# Interface variants of a minibinder against a DUF192 domain-containing protein

The target was a bacterial DUF192 domain-containing protein.

Target sequence: MRWKVTNETRQRPLADRAEKATNFVQRFKGLMGRAELAVGEGLHIQPCNSIHTFFMRIPIDVAFLDAQGRIVKQMLALPPWRATSVYFQARSVLELPAGVLAASGTQEGDRLSFEPASQAPVSPA

Starting binder sequence: NHFEIYFEKDPREVLSIFIERFREQIANGEDIPDARAILAALESFEGMSAADTHRAVEAAFAELPQ

The predicted pose of the binder on its target:
């Protein structure tokens, strides 16, 4: 299932086809092995309050979210081969292409929303 | 930098961390068939060179279902 992610505080889109990782293996793997992550893509990891970028090939933008979708911590262009501290207020993490948070003007304290995206492209008739 | 934890870029040290995390999760009752298979593969990579460890871990996770 794919998700649209919006910064509701600033009315700016962050992703239009984010995926969700929920079981332990999905959450642990994250984006390992990805050679690229396109604008509009993302990964929402839930539950999660700490991440790693071991074996990653690309940097990513990271937003740690509380239960209400508020950004409690963000990291811009987090490079491969890092692990974060545990952020005890965080309940999930959103991973995005590097540059998306800065380009949208997103800041800690902003509130994000998640809604199901269309499961198939809408074709004009 | 705004990162709180930095590791040396040595996949063999990271392999040990991965093994510990998978052992812990499985011991806590997360009985996912993929998790047990991944743990077994990771344990078989111990003792490899850094380059071989890197390739082996990458390959093991590339085969995971989504």
């Amino acid at each position: 299932m794919r998700w649209k992610v919006t910064n509701e505080t600033r009315q700016r889109p962050l992703a239009d086809r984010a995926e969700k990782a929920t079981n332990f293996v999905q959450r642990f793997k994250g984006l390992m092995g990805r050679a690229e992550l396109a604008v509009g893509e993302g990964l929402h990891i839930q539950p999660c309050n700490s991440i790693h970028t071991f074996f990653m090939r690309i940097p990513i933008d990271v937003a740690f979210l509380d239960a209400q979708g508020r950004i409690v911590k963000q990291m811009l262009a987090l490079p491969p081969w890092r692990a974060t501290s545990v952020y005890f207020q965080a309940r999930s993490v959103l991973e995005l292409p590097a540059g998306v948070l800065a380009a949208s003007g997103t800041q800690e304290g902003d509130r994000l929303s998640f809604e199901p995206a269309s499961q198939a492209p809408v074709s004009p008739a | 930098n705004h990162f709180e934890i930095y590791f040396e870029k040595d996949p063999r040290e990271v392999l040990s961390i991965f093994i510990e995390r998978f052992r812990e999760q499985i011991a806590n009752g997360e009985d996912i068939p993929d998790a047990r298979a991944i743990l077994a593969a990771l344990e078989s990579f111990e003792g490899m060179s850094a380059a071989d460890t890197h390739r082996a871990v990458e390959a093991a996770f590339a085969e995971l279902p989504q």

All structures were predicted, and every binding outcome was computed from them rather than measured.

## 1. F7K and E8P

The first design combined the binder loop swaps F7K and E8P, and the modelled interaction became much stronger than at the start. F7 had rested against target F54 and A83, whereas K7 lay along target R82 despite their like charges. E8 had no steady partner, but P8 set its nonpolar ring against target F54 and W81. Binder E4 and Y6 also gained backbone hydrogen bonds to target S85 and A83, suggesting a better-seated loop. Neither swap could be credited alone, and the design became the running best.

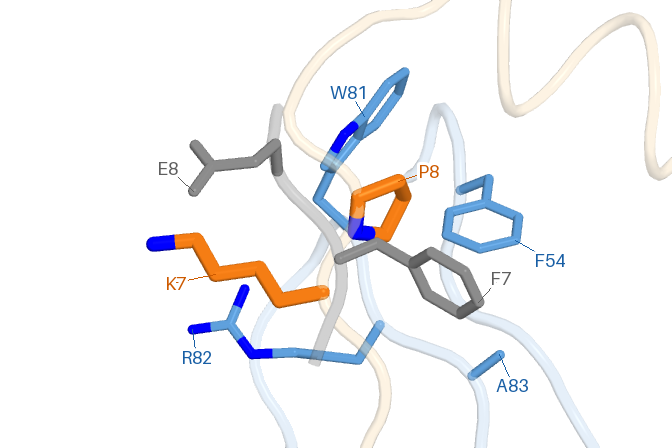
F7K and E8P beside target F54, W81, R82 and A83, with old side chains in gray, new ones in orange and target residues in blue. Each close-up shows one of several predicted models, with close polar atoms joined by dashes; the text follows the consensus of the predictions, so the two can differ.

## 2. Y6N and Q25A

Adding Y6N and Q25A to the running best caused a large predicted loss. Loop residue Y6 had shared a backbone hydrogen bond with target A83, while N6 held no lasting contact. In helix 1, A25 still met target F24. The binder shifted, losing the contacts of its F3 with target K73 and M75 and its backbone pairing with target S85. This suggested a disturbed loop, although the swaps were not separated. Both were dropped.

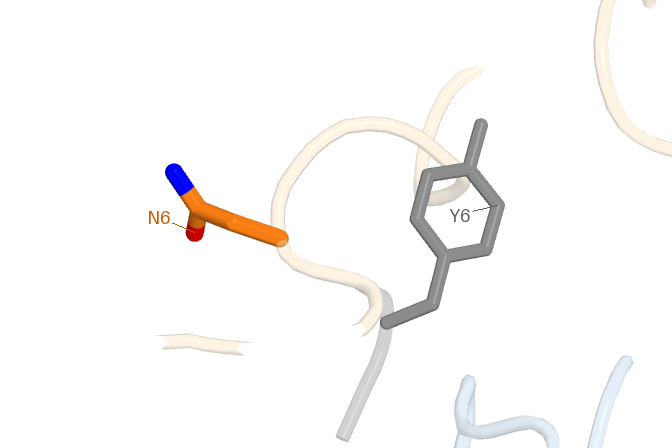
Y6N, with the old binder laid onto the new pose and no target residue close enough to draw.

## 3. F22L and H54K

The pair F22L and H54K was predicted to be deleterious. In helix 1, F22 had touched target F24 and F28, but L22 reached only F24. In helix 3, H54 had lain against target F55 and W81, whereas K54 merely grazed F55. Reduced cover of either aromatic patch could have explained the result, and neither swap was kept.

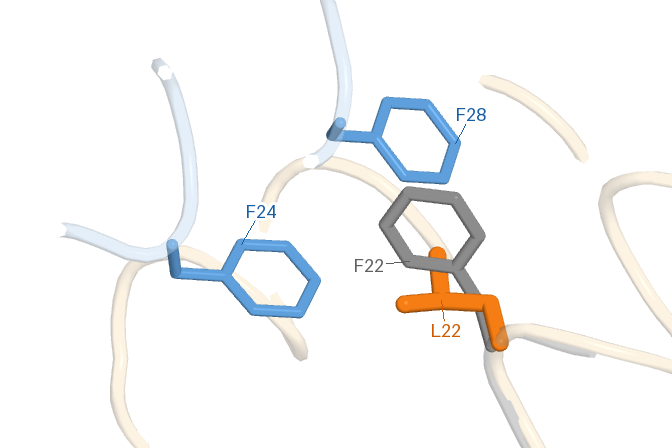
F22L near target F24 and F28, with the old binder laid onto the new pose.

## 4. E4I and Q25M

With E4I and Q25M, the modelled interaction got weaker. Loop residue E4 had hydrogen-bonded to target S85; I4 instead leaned on target L78 and R82, while binder F3 took over the backbone pairing with S85. M25 touched target F24 as glutamine had. The hydrophobic isoleucine may have drawn the loop into a less favorable register. The running best was unchanged.

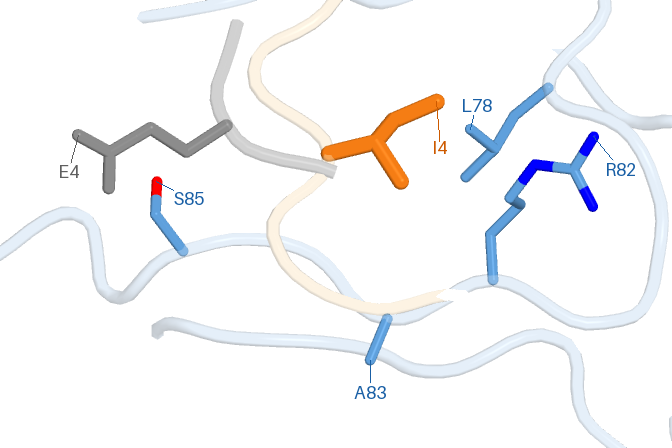
E4I with target L78, R82, A83 and S85.

## 5. P8L

The single swap P8L gave a predicted gain. Proline had contacted target F54 and W81, while leucine stayed against F54 and formed a backbone hydrogen bond with W81. Unlike proline, leucine has a backbone NH to donate, which may have helped in this particular design, although neighboring loop contacts also rearranged. L8 entered the running best.

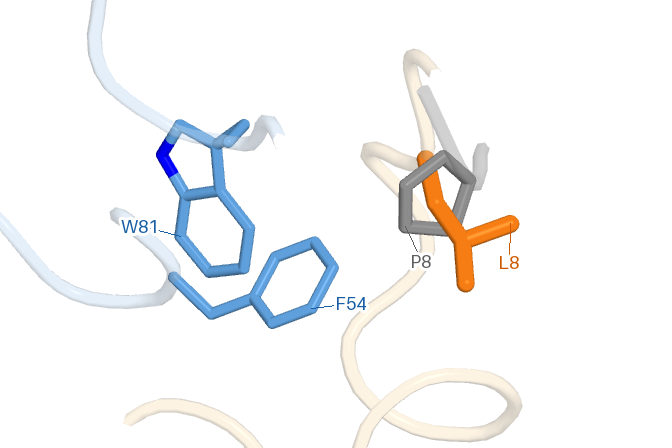
P8L beside target F54 and W81.

## 6. V14A, F61V and Q66N

Together, V14A, F61V and Q66N were predicted to be beneficial. In helix 1, the smaller A14 retained target F54 and F55 but lost W81. In helix 3, V61 stayed against target K29 and M32, giving up F28 and a backbone hydrogen bond to K29. At the C-terminus, where Q66 had no stable partner, N66 hydrogen-bonded to target K29. Binder I17 and L64 newly reached target F54 and F28, respectively, so the smaller side chains may have let others settle closer. All three swaps were carried forward, with their separate effects unresolved.

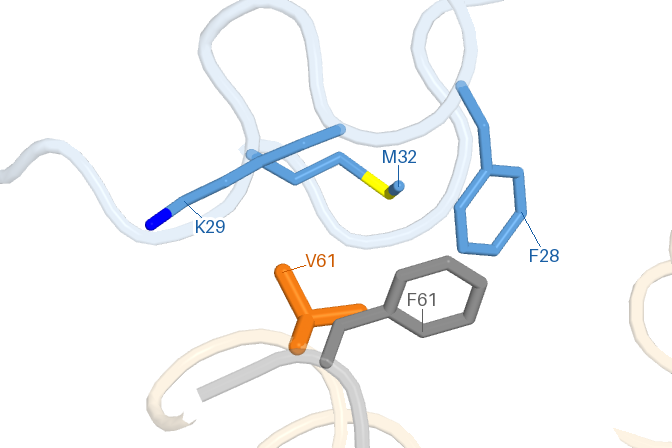
F61V with target F28, K29 and M32.

## 7. K9W and V57M

Introducing K9W and V57M made the modelled interaction much weaker. Loop residue K9 had lain against target W81, but W9 found no steady contact. In helix 3, M57 touched target F55 as valine had, while farther away binder F3 lost target K73 and Y87. Neither larger side chain gained a partner, though the contacts did not show which was responsible. Both were discarded.

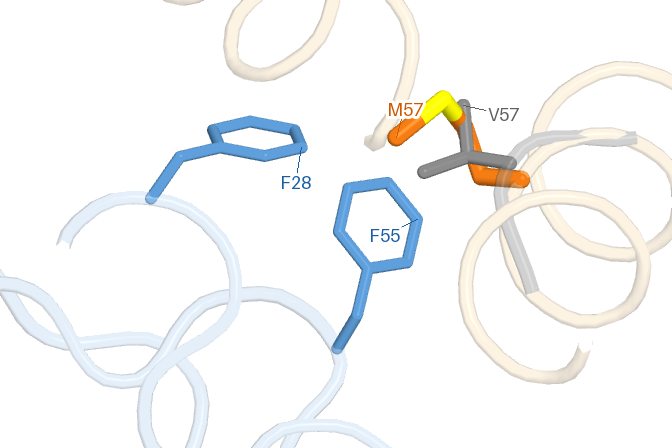
V57M near target F28 and F55.

## 8. L8M and F22I

A predicted gain followed from L8M and F22I. M8 preserved leucine's contact with target F54 and its backbone bond to W81, and I22 covered target F24 and F28 as phenylalanine had. These unchanged contacts explained little. Elsewhere, binder E4 gained a salt bridge to target K73 and a hydrogen bond to Y87, replacing the contacts of binder F3 there, which may have contributed. This design became the running best.

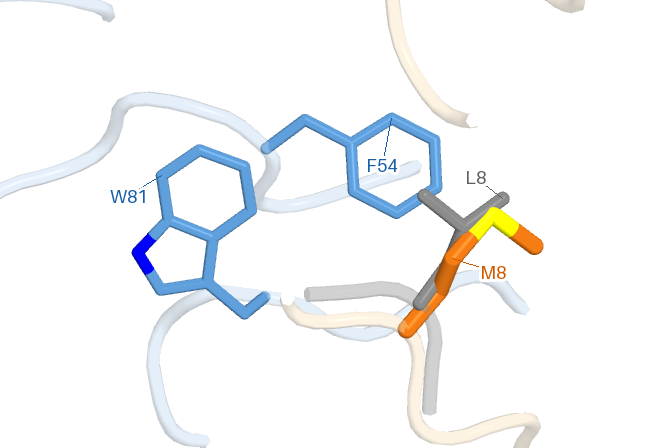
L8M beside target F54 and W81.

## 9. I38V and H54K

The swaps I38V and H54K were predicted to be neutral. In helix 2, the shorter V38 still met target F24 and F28. K54 maintained histidine's contacts with target F55 and W81, plausibly through its aliphatic stem. Lysine's tolerance here cast more suspicion on F22L in design 3, although the backgrounds differed. Neither swap was adopted.

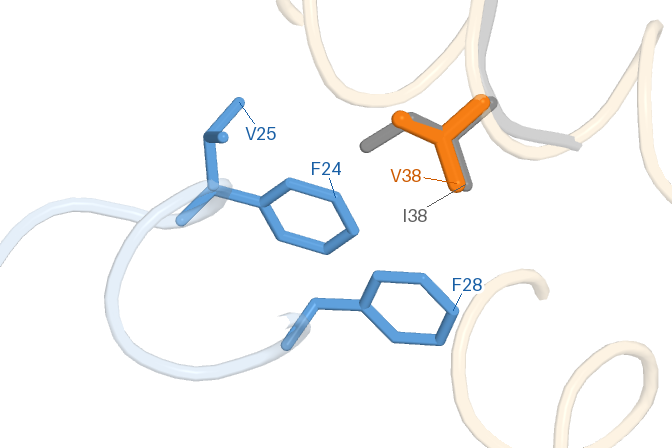
I38V with target F24, V25 and F28.

## 10. E4I and L42Q

Combining E4I with L42Q produced a large predicted loss. The binder could not be placed reliably, so no new contacts could be read. Isoleucine removed the carboxylate that had engaged target K73 and Y87, and glutamine put a polar amide where L42, in helix 2, had met target F28. Either change could have been costly, and the running best stood.

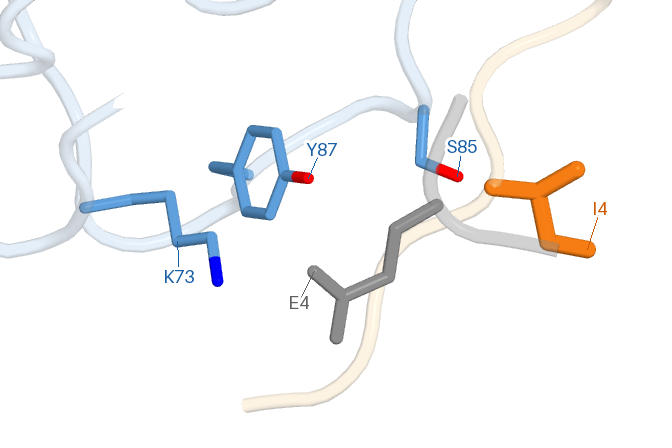
E4I with target K73, S85 and Y87.

## 11. M8P

On its own, M8P left the modelled interaction about as strong as before. P8 touched target F54 and W81 but lacked methionine's backbone bond to W81. That bond therefore appeared dispensable here, and the advantage of replacing proline in design 5 seemed to depend on context. The running best retained M8.

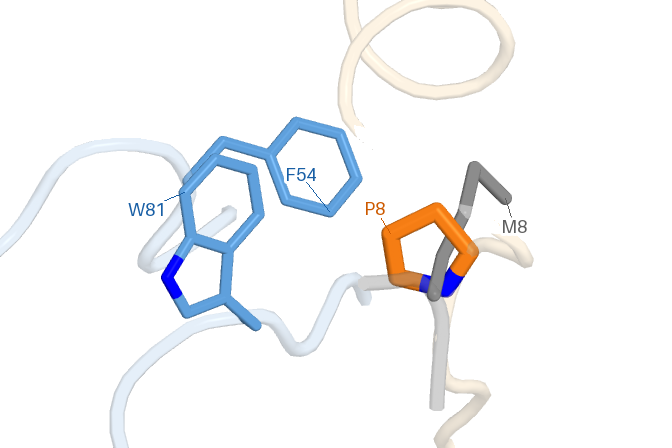
M8P beside target F54 and W81.

## 12. I22S, L64Q and P65D

The design carrying I22S, L64Q and P65D was predicted to be strongly deleterious. Its placement on the target was uncertain. Previously, I22 had covered target F24 and F28, L64 had met target V25, F28 and K29, and P65 had rested on target V25. All three swaps put polar or charged groups opposite this largely hydrophobic target helix, probably a poor match. None was kept.

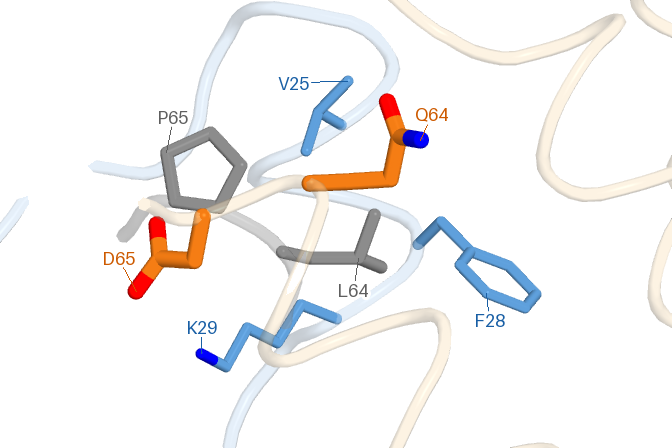
L64Q and P65D near target V25, F28 and K29, with the variant laid onto the earlier design's pose.

## 13. A14E, Q25S and E58D

The modelled interaction weakened sharply with A14E, Q25S and E58D, and no dependable binding arrangement emerged. A14 had faced target F54 and F55, Q25 had touched target F24, and E58 had only brushed target F55. Burying a carboxylate against aromatic rings at position 14 was a plausible cause, though it was not tested alone. The design was set aside.

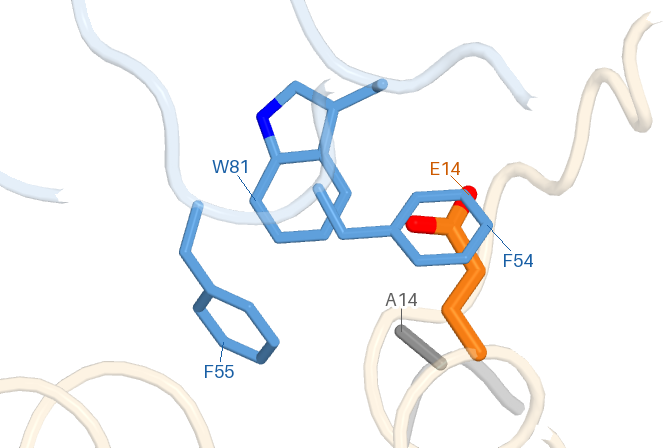
A14E near target F54, F55 and W81, with the variant laid onto the earlier design's pose.

## 14. A14D and F18Y

Pairing A14D with F18Y led to a large predicted loss and left the binder's position unresolved. In helix 1, F18 had sat among target F28, M32, H52, F54 and F55, where a tyrosine hydroxyl might be costly to bury. D14 again introduced an acid at a site that had faced target F54 and F55. Either could have disrupted this mostly nonpolar center, and both were dropped.

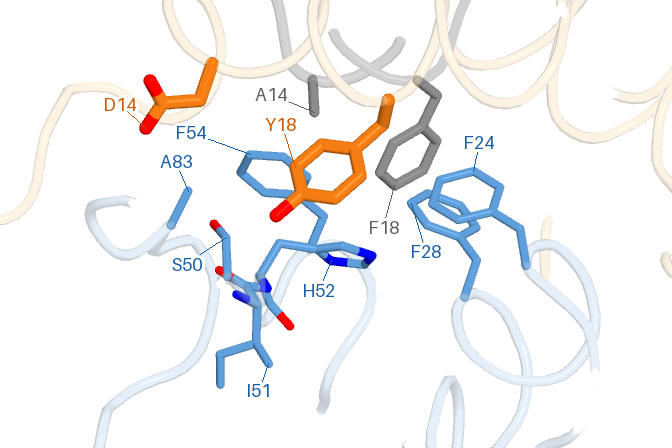
F18Y and A14D with target F24, F28, S50, I51, H52, F54 and A83.

## 15. I22L and A62R

I22L and A62R were jointly predicted to be deleterious. R62, like alanine, made only glancing contact with target K29. L22 held target F24 but lost F28, as in design 3, and binder Q25 also left F24. The repetition suggested that leucine's shape spanned these rings less well than isoleucine or phenylalanine. The running best did not change.

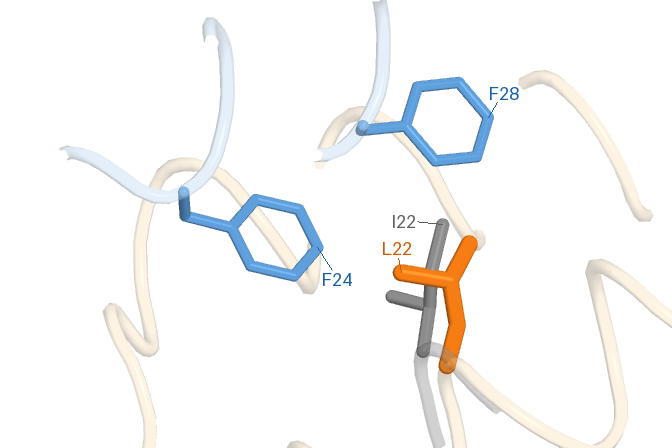
I22L beside target F24 and F28.

## 16. M8P and F18M

With M8P and F18M, the modelled interaction got stronger. P8 kept target F54 but lost the backbone bond to W81. M18 had the same target partners as phenylalanine: F28, M32, H52, F54 and F55. Nearby, binder R21 gained hydrogen bonds to the backbone of target I51 and T84. Because M8P alone had been neutral on the same background, the predicted gain pointed to F18M, whose flexible side chain may have allowed a closer fit. Both swaps joined the running best.

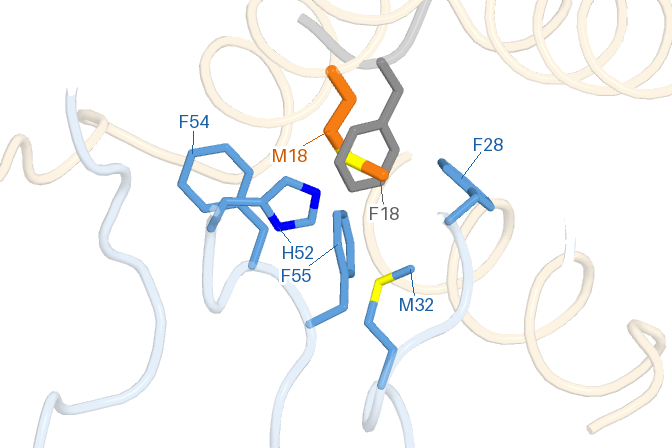
F18M among target F28, M32, H52, F54 and F55.

## 17. F3H and L42W

The swaps F3H and L42W resulted in a predicted loss. Loop residue F3 had lain against target K73 and Y87, whereas the more polar H3 had no persistent contact. The bulkier W42 still touched target F28, but binder R21 lost its hydrogen bonds to target I51 and T84. A loosened loop or crowding by tryptophan could have been responsible, and neither swap was retained.

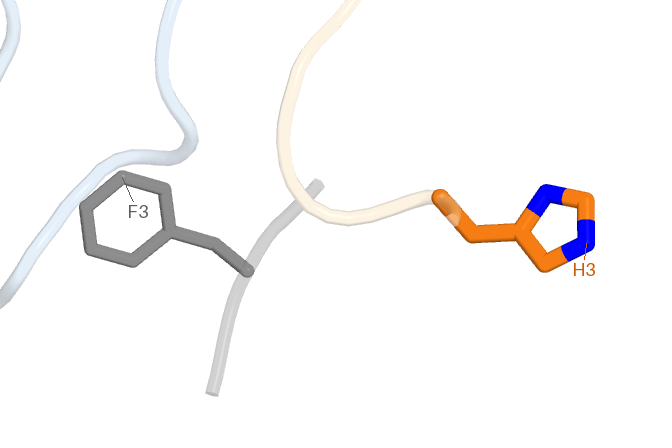
F3H, with the old binder laid onto the new pose and no target residue near enough to show.

## Overall best and predicted preferences

Design 16 ranked highest, with a much stronger modelled interaction than the start. It carried F7K, E8P, V14A, F18M, F22I, F61V and Q66N.

Final binder sequence: NHFEIYKPKDPREALSIMIERIREQIANGEDIPDARAILAALESFEGMSAADTHRAVEAAVAELPN

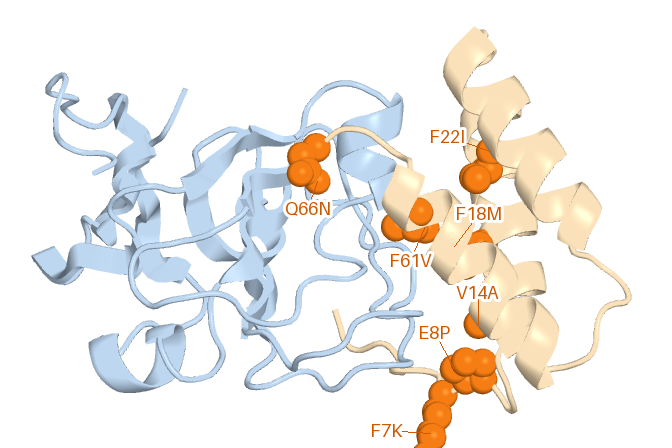
The whole final complex, with the target in pale blue, the binder in pale orange and side chains that differ from the start as orange spheres.

The predictions favored nonpolar cover over two target patches: the helix bearing F24, V25 and F28, and the loop aromatics F54, F55 and W81. Binder position 18 bridged them, with methionine preferred to phenylalanine. Favored designs had a small nonpolar residue at 14, isoleucine or phenylalanine at 22, and aliphatic side chains at 38, 42, 57, 61 and 64. Position 8 accepted proline, leucine or methionine, depending on context.

Around this core, the favored models had binder F3 or E4 against target K73 and Y87, and the backbone of binder Y6 paired with target A83. The best also had hydrogen bonds from binder R21 to the target backbone and from binder N66 to target K29.

The predictions disfavored designs with acids at 14, leucine at 22, isoleucine at 4, asparagine at 6, tryptophan at 9 or 42, or polar replacements at 3, 18, 22, 42, 64 and 65. Each of these swaps came with others, so the cautions apply most firmly to the combinations tested.